Designing an antibody Fv against a DUF2573 family protein

The target was a DUF2573 family protein from Bacillaceae.

Target sequence: MDEFEQEFERFVQKYAELLTGDSSTEVLRKVKLFSLYSHISKTMPDLAKHWMADNPDAKLQIKQIFDELQTLNREHKQKDQS

Starting Fv sequence: VH: QVQLQESGPGLVKPSETLSLTCTVSGGSILTGNVDWGWIRQPPGKGLEWIGSINHIGSTNYNPSLKSRVTISVDTSKNQFSLKMNSMTAADTAVYYCARLDDVPYEQFPLVSISVFLYWGQGTLVTVSS VL: QSALTQPPSVSGAPGQRVAISCTGSSADVDDIRIFHWYQQLPRTAPKLLIYGGSERPSGVPDRFSGSQSGTSASLVITGLQPEDEADYFCQSYDLNSALNVFGTGTKVTVL

The predicted pose of the binder on its target:
Amino acid sequence: MDEFEQEFERFVQKYAELLTGDSSTEVLRKVKLFSLYSHISKTMPDLAKHWMADNPDAKLQIKQIFDELQTLNREHKQKDQS
Amino acid sequence: QVQLQESGPGLVKPSETLSLTCTVSGGSILTGNVDWGWIRQPPGKGLEWIGSINHIGSTNYNPSLKSRVTISVDTSKNQFSLKMNSMTAADTAVYYCARLDDVPYEQFPLVSISVFLYWGQGTLVTVSS
Amino acid sequence: QSALTQPPSVSGAPGQRVAISCTGSSADVDDIRIFHWYQQLPRTAPKLLIYGGSERPSGVPDRFSGSQSGTSASLVITGLQPEDEADYFCQSYDLNSALNVFGTGTKVTVL
């Protein structure tokens, strides 16, 4: 992995930490996955729908990731308030 | 200020194709973080989303209408259009064009949400012999 | 694709509170639904009233409030005014299916 890619990875790690308050590699992986899925689903909805039709468990897994990340984000914002 | 105006025939015969155009003023059809959509409302009834198109030409259609709907963009005229084939009396409605804007989702910032923010005045299309 | 279910009508006197429910089908519990509300005055185009479940655009009075949970959303109007007499539509977007679905609509009558 070259220097640019390593710097970009640290940038994404910081984004995930600021979003969720969680520094684990597991949460980082979920943030990356959901961010890319969200972008594809918005910009190329037919591709996303076709992929979902071919992968029946994917809808549940995407929902579980969304729910986990949303909960982490909500709790993180609450901890930052006085 | 962005404004949208529907144009096209007010009367269509059964089995024929409806063609409507929405003219965009006060903004560009190529705006990168908006979508362009069509919604209809039968007289005295609720709203039904028909479909939308983004600036790269990717479309998203209501599954119940997808087989007979085409939405397209004409960038040279700053317009987008609706074609709906095989019209029936059940398709009589006011047809609205709209711009869908991306806004922050305060419940989860990783998600971008699109809202029907700007609407045209609507145009009545009657399907009758 | 089923419309979201709303009561056909609600009514209240000026100053009262009315609530409008919006219920999606439970068959798609794995959907990621985000709800919006539109006000349609007589013979006009709909106007965005509430977005993202609970956010008010600039110019919408704070007597309008929204909430959502799972497959359902609610719009509450407090301090009901005569100008609030209109049709109200919920709308959902599902992130997983990329579908926009409107509700059946609710007529609010101010007595």

Every structure and binding outcome described here was predicted by computation, and none was measured.

The first variant combined H:Y61P, H:E106N and L:L95N (H: and L: mark the binder's heavy and light chains, each numbered sequentially, and target residues have no prefix). In the starting design, the initial reference, H:Y61 grazed K49, H:E106 made a backbone hydrogen bond to K77, and L:L95 lay against F34 with a backbone hydrogen bond to S41. The variant was predicted to bind less tightly than the reference. The K77 bond survived, but H:P61 and L:N95 made no lasting contact, and salt bridges to D46 and K59 were lost elsewhere. Removing a hydrophobic partner of F34 probably contributed.

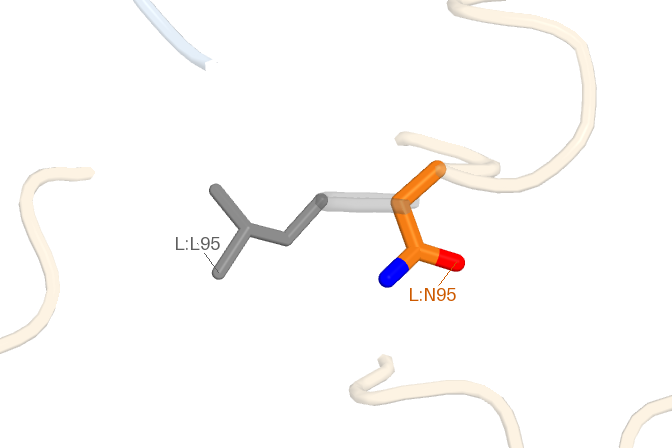
L:L95N, with the old binder laid onto the new pose, the old side chain gray and the new one orange; target residues, otherwise blue, are too distant to be drawn. Throughout, dashed lines are the polar contacts of just the one model drawn; the discussion ignores those that don't recur across predictions.

Next came H:E106W, L:N96Y and L:L99K. H:E106 had its K77 bond, L:N96 hydrogen-bonded to Y37 and rested against M52 and K59, and L:L99 had no stable contact. The predicted binding call was a loss. H:W106 kept the bond and L:K99 found no partner. L:Y96 reached F34, Y37, S38, S41 and I62, but the hydrogen bonds to Y37 disappeared, as did heavy-chain contacts with T43 and P45. The bulky ring may have disturbed how the Fv sat.

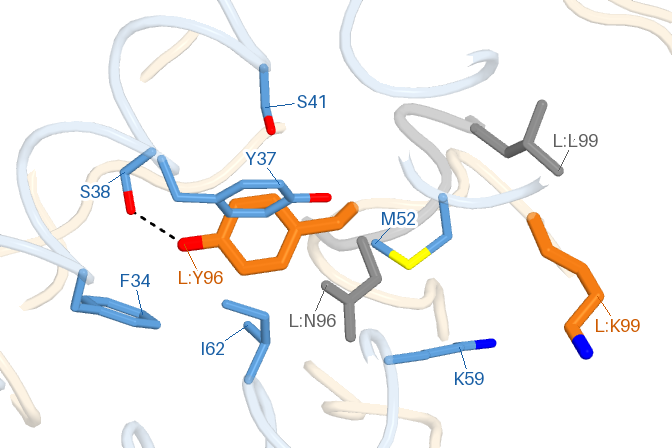
L:N96Y and L:L99K, with target residues including F34, Y37, S38, S41 and I62.

The third variant carried H:E106Q, H:L110Y and L:D31E. H:E106 bonded to K77, H:L110 nestled among Y15, L19, F34 and S35, and L:D31 formed a salt bridge with K59. Predicted affinity decreased sharply. H:Q106 retained its bond, H:Y110 traded F34 and S35 for V31 and L69, and L:E31 only brushed K63. L:D28 lost its bridge to K59 too. A hydroxyl may fit the largely hydrophobic patch poorly, and glutamate's extra length may have misplaced the charge.

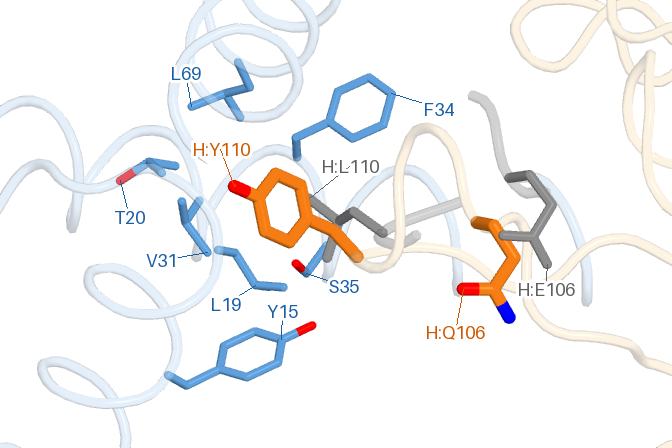
H:L110Y and H:E106Q, with target residues including Y15, L19, V31, F34 and L69.

H:S112T and L:V29T altered residues in marginal contact with K42 and K63, respectively. Incorporating them was predicted to boost affinity, and this variant became the reference. H:T112 settled against K42, while L:T29 still only skimmed K63. Threonine's added methyl group plausibly improved the fit against the lysine, although the changes were not tested separately.

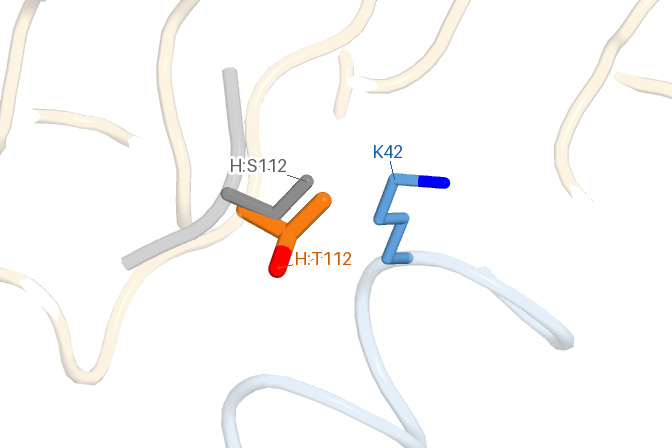
H:S112T, with target residue K42.

On that background came H:S114R and L:N96F. H:S114 had hydrogen-bonded to K42, and L:N96 had bonded to Y37 while touching M52. The bottom line was poorer predicted binding. H:R114 put a positive charge beside K42, and L:F96 spread over Y37, M52, K59, I62 and K63 without the hydrogen bond. Charge repulsion, the missing bond or both probably outweighed the broader contact.

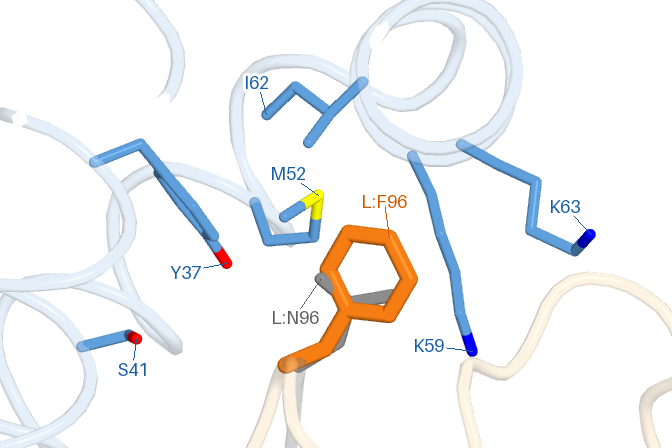
L:N96F, with target residues Y37, S41, M52, K59, I62 and K63.

The sixth variant introduced H:I56L, H:Q107E and H:F108L. H:I56 had grazed T43 and M44, H:Q107 had made a backbone hydrogen bond to Q70, and H:F108 had lain against F34, F66, L69, Q70 and N73. The modelled complex was about as tight as the reference, so the changes were not kept. H:L56 lost contact, H:E107 touched Q70 without the bond, and H:L108 met L19, F66 and L69. Nearby, H:Y105 engaged F66 and Q70, perhaps making up for the missing ring.

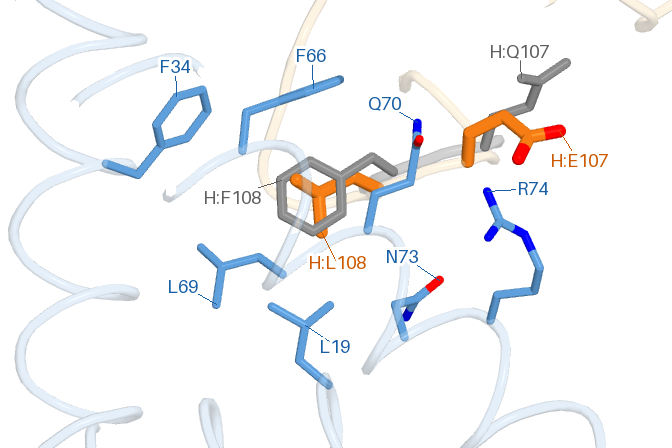
H:F108L and H:Q107E, with target residues including L19, F34, F66, L69 and Q70.

H:N54T was then paired with L:D31N. H:N54 had hydrogen-bonded to the backbone of T43, and L:D31 had bridged to K59. The computed binding call was a loss. H:T54 only skimmed K42 and T43, and H:N31 held K59 through a hydrogen bond. Asparagine keeps aspartate's shape but lacks its charge, so weaker attraction to K59 was one likely cost, and the lost T43 bond another.

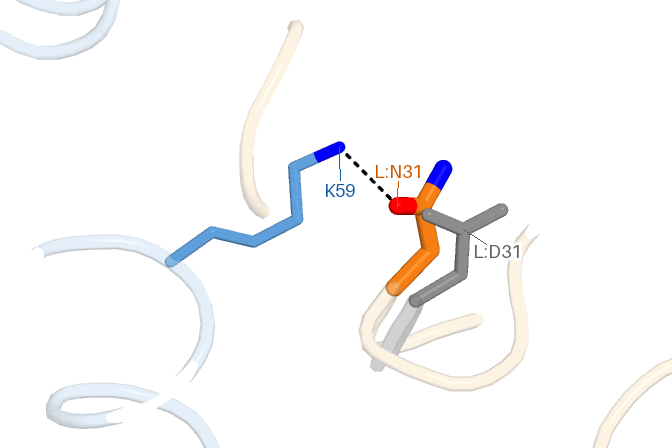
L:D31N, with target residue K59.

The eighth variant comprised H:F108W, L:D28S and L:D31L. H:F108 had occupied the patch around F34, F66 and L69, and the two aspartates had paired with K59. Modelled affinity fell far below that of the reference. H:W108 retained only F66 and Q70, L:S28 made a backbone hydrogen bond to K59, and L:L31 turned to Y37, I62 and K63. Tryptophan may have been too large for its site, and the new light-chain contacts seemed a poor substitute for charge pairing.

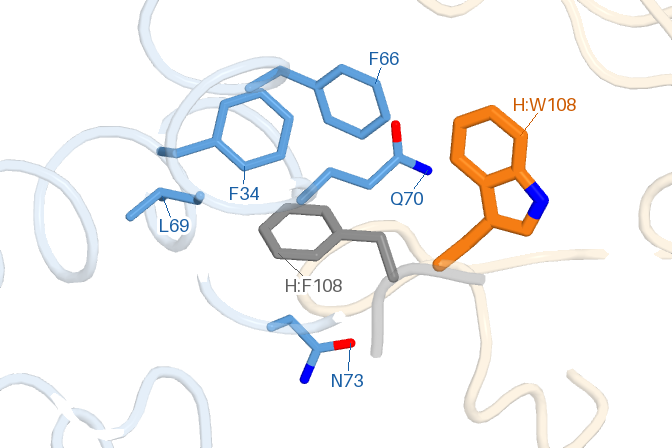
H:F108W, with target residues F34, F66, L69, Q70 and N73.

H:F108N, L:L95Q and L:A98M followed. H:F108 and L:L95 had each leaned on F34, while L:A98 had lightly touched S41 and P45. Incorporating these changes was predicted to reduce affinity. H:N108 kept just F66 and Q70, L:Q95 made a backbone hydrogen bond to Y37, and L:M98 stretched across S41, P45, A48 and K49. The polar replacements both gave up F34, which probably cost more than methionine added.

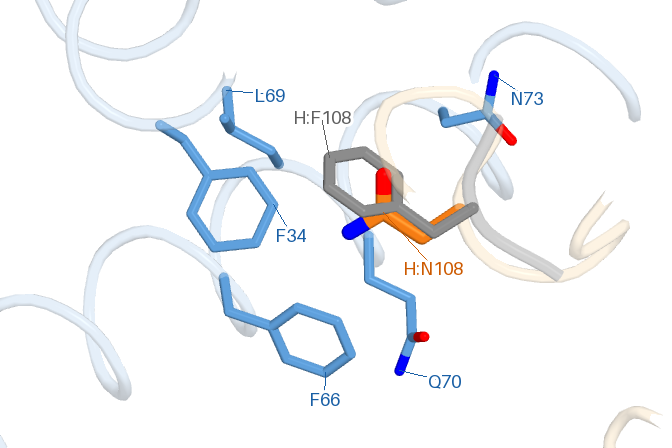
H:F108N, with target residues F34, F66, L69, Q70 and N73.

The tenth variant brought together H:I56L, H:E106N and H:F108Y. The old residues had respectively grazed T43 and M44, bonded to K77, and covered F34, F66, L69, Q70 and N73. On balance, predicted binding was poorer. The first two positions kept their contacts, H:Y108 kept all but N73, and H:Q107 lost its bond to Q70. These small differences did not clearly explain the result, though a hydroxyl can be costly to bury.

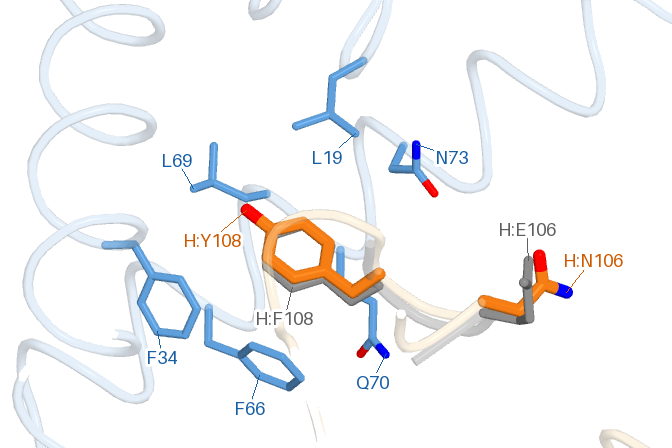
H:F108Y and H:E106N, with target residues L19, F34, F66, L69, Q70 and N73.

Next were H:F108M, H:L110F and L:D28W. In the reference, H:F108 sat in its patch around F66, H:L110 touched Y15, L19, V31 and F34, and L:D28 bridged to K59. The variant was predicted to bind about as tightly as the reference, which stayed in place. H:M108 contacted F66, L69 and Q70, H:F110 met Y15, L19, F34, S35 and L69, and H:Y105 again engaged F66 and Q70. L:W28 made no lasting contact. The nonpolar heavy-chain replacements appeared tolerable, and the L:D28 bridge was either dispensable or compensated for.

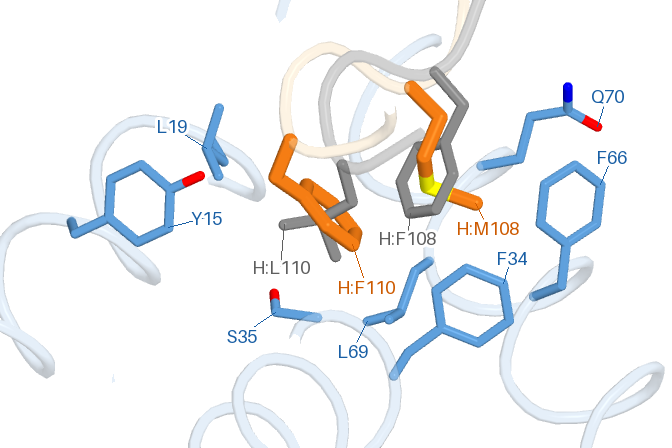
H:L110F and H:F108M, with target residues including Y15, L19, F34, F66 and L69.

The twelfth variant carried H:N54E, H:Q107H and L:D28L, at positions that had hydrogen-bonded to T43, hydrogen-bonded to Q70 and bridged to K59, respectively. The predicted call was a large loss. H:H107 contacted Q70, N73 and R74, but H:E54 and L:L28 had no stable partners. The Fv moved on the target, and H:F108 parted from F66 and Q70. Losing polar anchors on both chains may have allowed the movement.

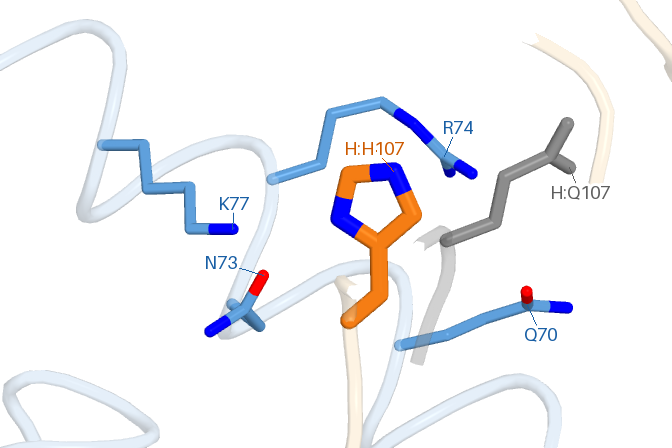
H:Q107H, with target residues Q70, N73, R74 and K77.

H:F108L was then combined with H:V111L and L:S97D. H:F108 had covered F34, F66, L69, Q70 and N73, H:V111 had rested on F34, and L:S97 had brushed K49. Predicted affinity increased, and this variant became the reference. H:L108 fitted against L19, F34, F66 and L69, while H:Y105 lay on F66 and hydrogen-bonded to Q70. H:L111 only skimmed F34, S38 and F66, as L:D97 did K49 and K59. A slimmer residue at H:108 may have made room for H:Y105, and the added acid may have attracted the lysines. Since H:F108L had also appeared in a neutral variant, it could not take the credit alone.

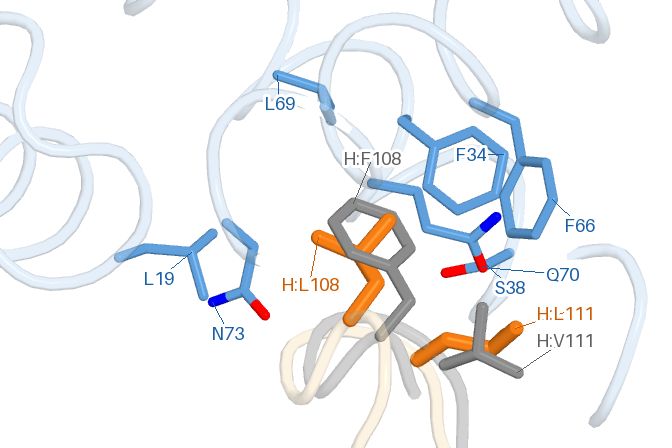
H:F108L and H:V111L, with target residues including L19, F34, S38, F66 and L69.

The fourteenth variant added H:L110Q, L:T29V and L:I32L. H:L110 had sat among Y15, L19, F34 and S35, L:T29 had grazed K63, and L:I32 had contacted F34, I62, K63 and F66. Incorporating them was predicted to reduce affinity greatly. H:Q110 hydrogen-bonded to S35 and the V31 backbone but lost Y15, L:L32 lost I62, and L:V29 remained marginal. The new bonds probably did not repay the cost of placing an amide in hydrophobic surroundings.

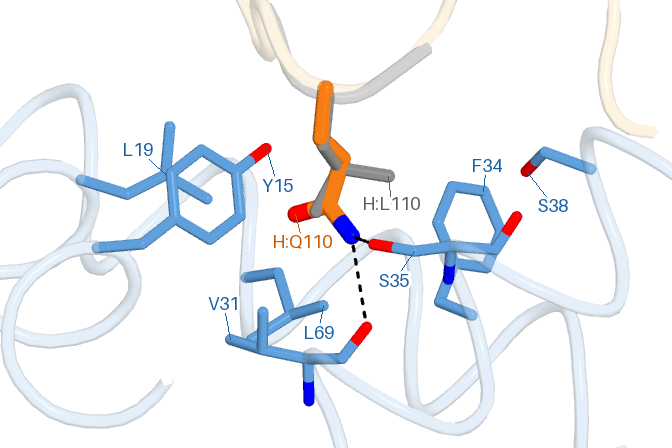
H:L110Q, with target residues including Y15, L19, V31, F34 and S35.

H:E106D and H:L110P changed the residue bonded to K77 and that same leucine among Y15, L19, F34 and S35. The upshot was poorer predicted binding. H:D106 kept the backbone bond, but H:P110 reached only Y15 and L19. Elsewhere, H:L108 lost L19 and L:I32 lost F34. Proline was probably too short to fill the site and may have constrained the loop.

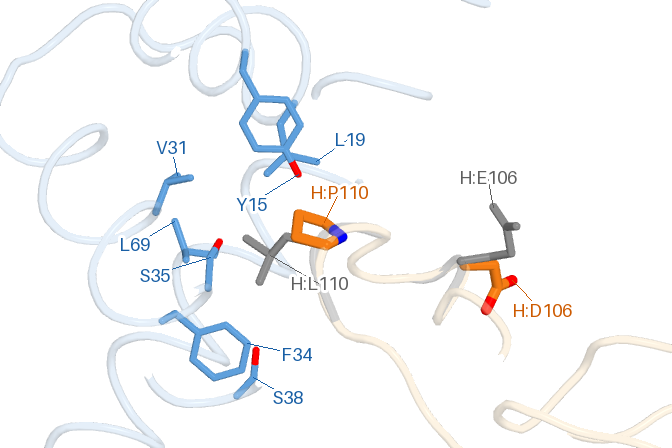
H:L110P and H:E106D, with target residues including Y15, L19, F34 and S35.

The best design overall was the thirteenth variant, which carried H:F108L, H:V111L, H:S112T, L:V29T and L:S97D. It was predicted to bind far better than the starting design, and its interface was modelled with confidence.

Final Fv sequence: VH: QVQLQESGPGLVKPSETLSLTCTVSGGSILTGNVDWGWIRQPPGKGLEWIGSINHIGSTNYNPSLKSRVTISVDTSKNQFSLKMNSMTAADTAVYYCARLDDVPYEQLPLLTISVFLYWGQGTLVTVSS VL: QSALTQPPSVSGAPGQRVAISCTGSSADTDDIRIFHWYQQLPRTAPKLLIYGGSERPSGVPDRFSGSQSGTSASLVITGLQPEDEADYFCQSYDLNDALNVFGTGTKVTVL

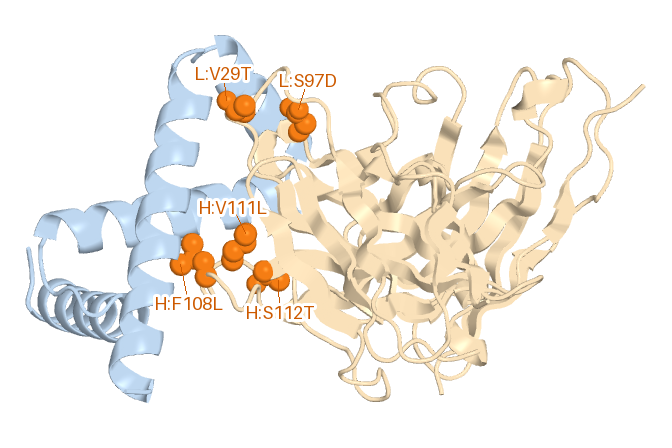
The whole final complex, with the target pale blue, the binder pale orange and side chains that differ from the start as orange spheres.

Taken together, the predictions favored a binder that covered the target's hydrophobic surface at Y15, L19, F34, F66 and L69 with nonpolar side chains. Leucine at H:108, H:110 and L:95 did this, supported by H:Y105, H:P109 and L:I32. Methionine at H:108 and phenylalanine at H:110 were tolerated together. Around this core, the predictions favored aspartates facing K59, especially L:D31, and the small amide of L:N96 facing Y37. K42 was met by the acid H:D102 and the small hydroxyl-bearing residues H:T112 and H:S114.

Because every variant combined changes, lessons about single positions remained inferences. All replacements of H:E106, for example, came in variants with weaker predicted binding, yet all kept the K77 bond, leaving the role of that side chain unclear. With that caution, the predictions argued against polar residues or tyrosine at H:108 and H:110, tryptophan at H:108, proline at H:110, amides at L:95, aromatic rings at L:96, a positive charge beside K42, and replacing H:N54 or L:D31.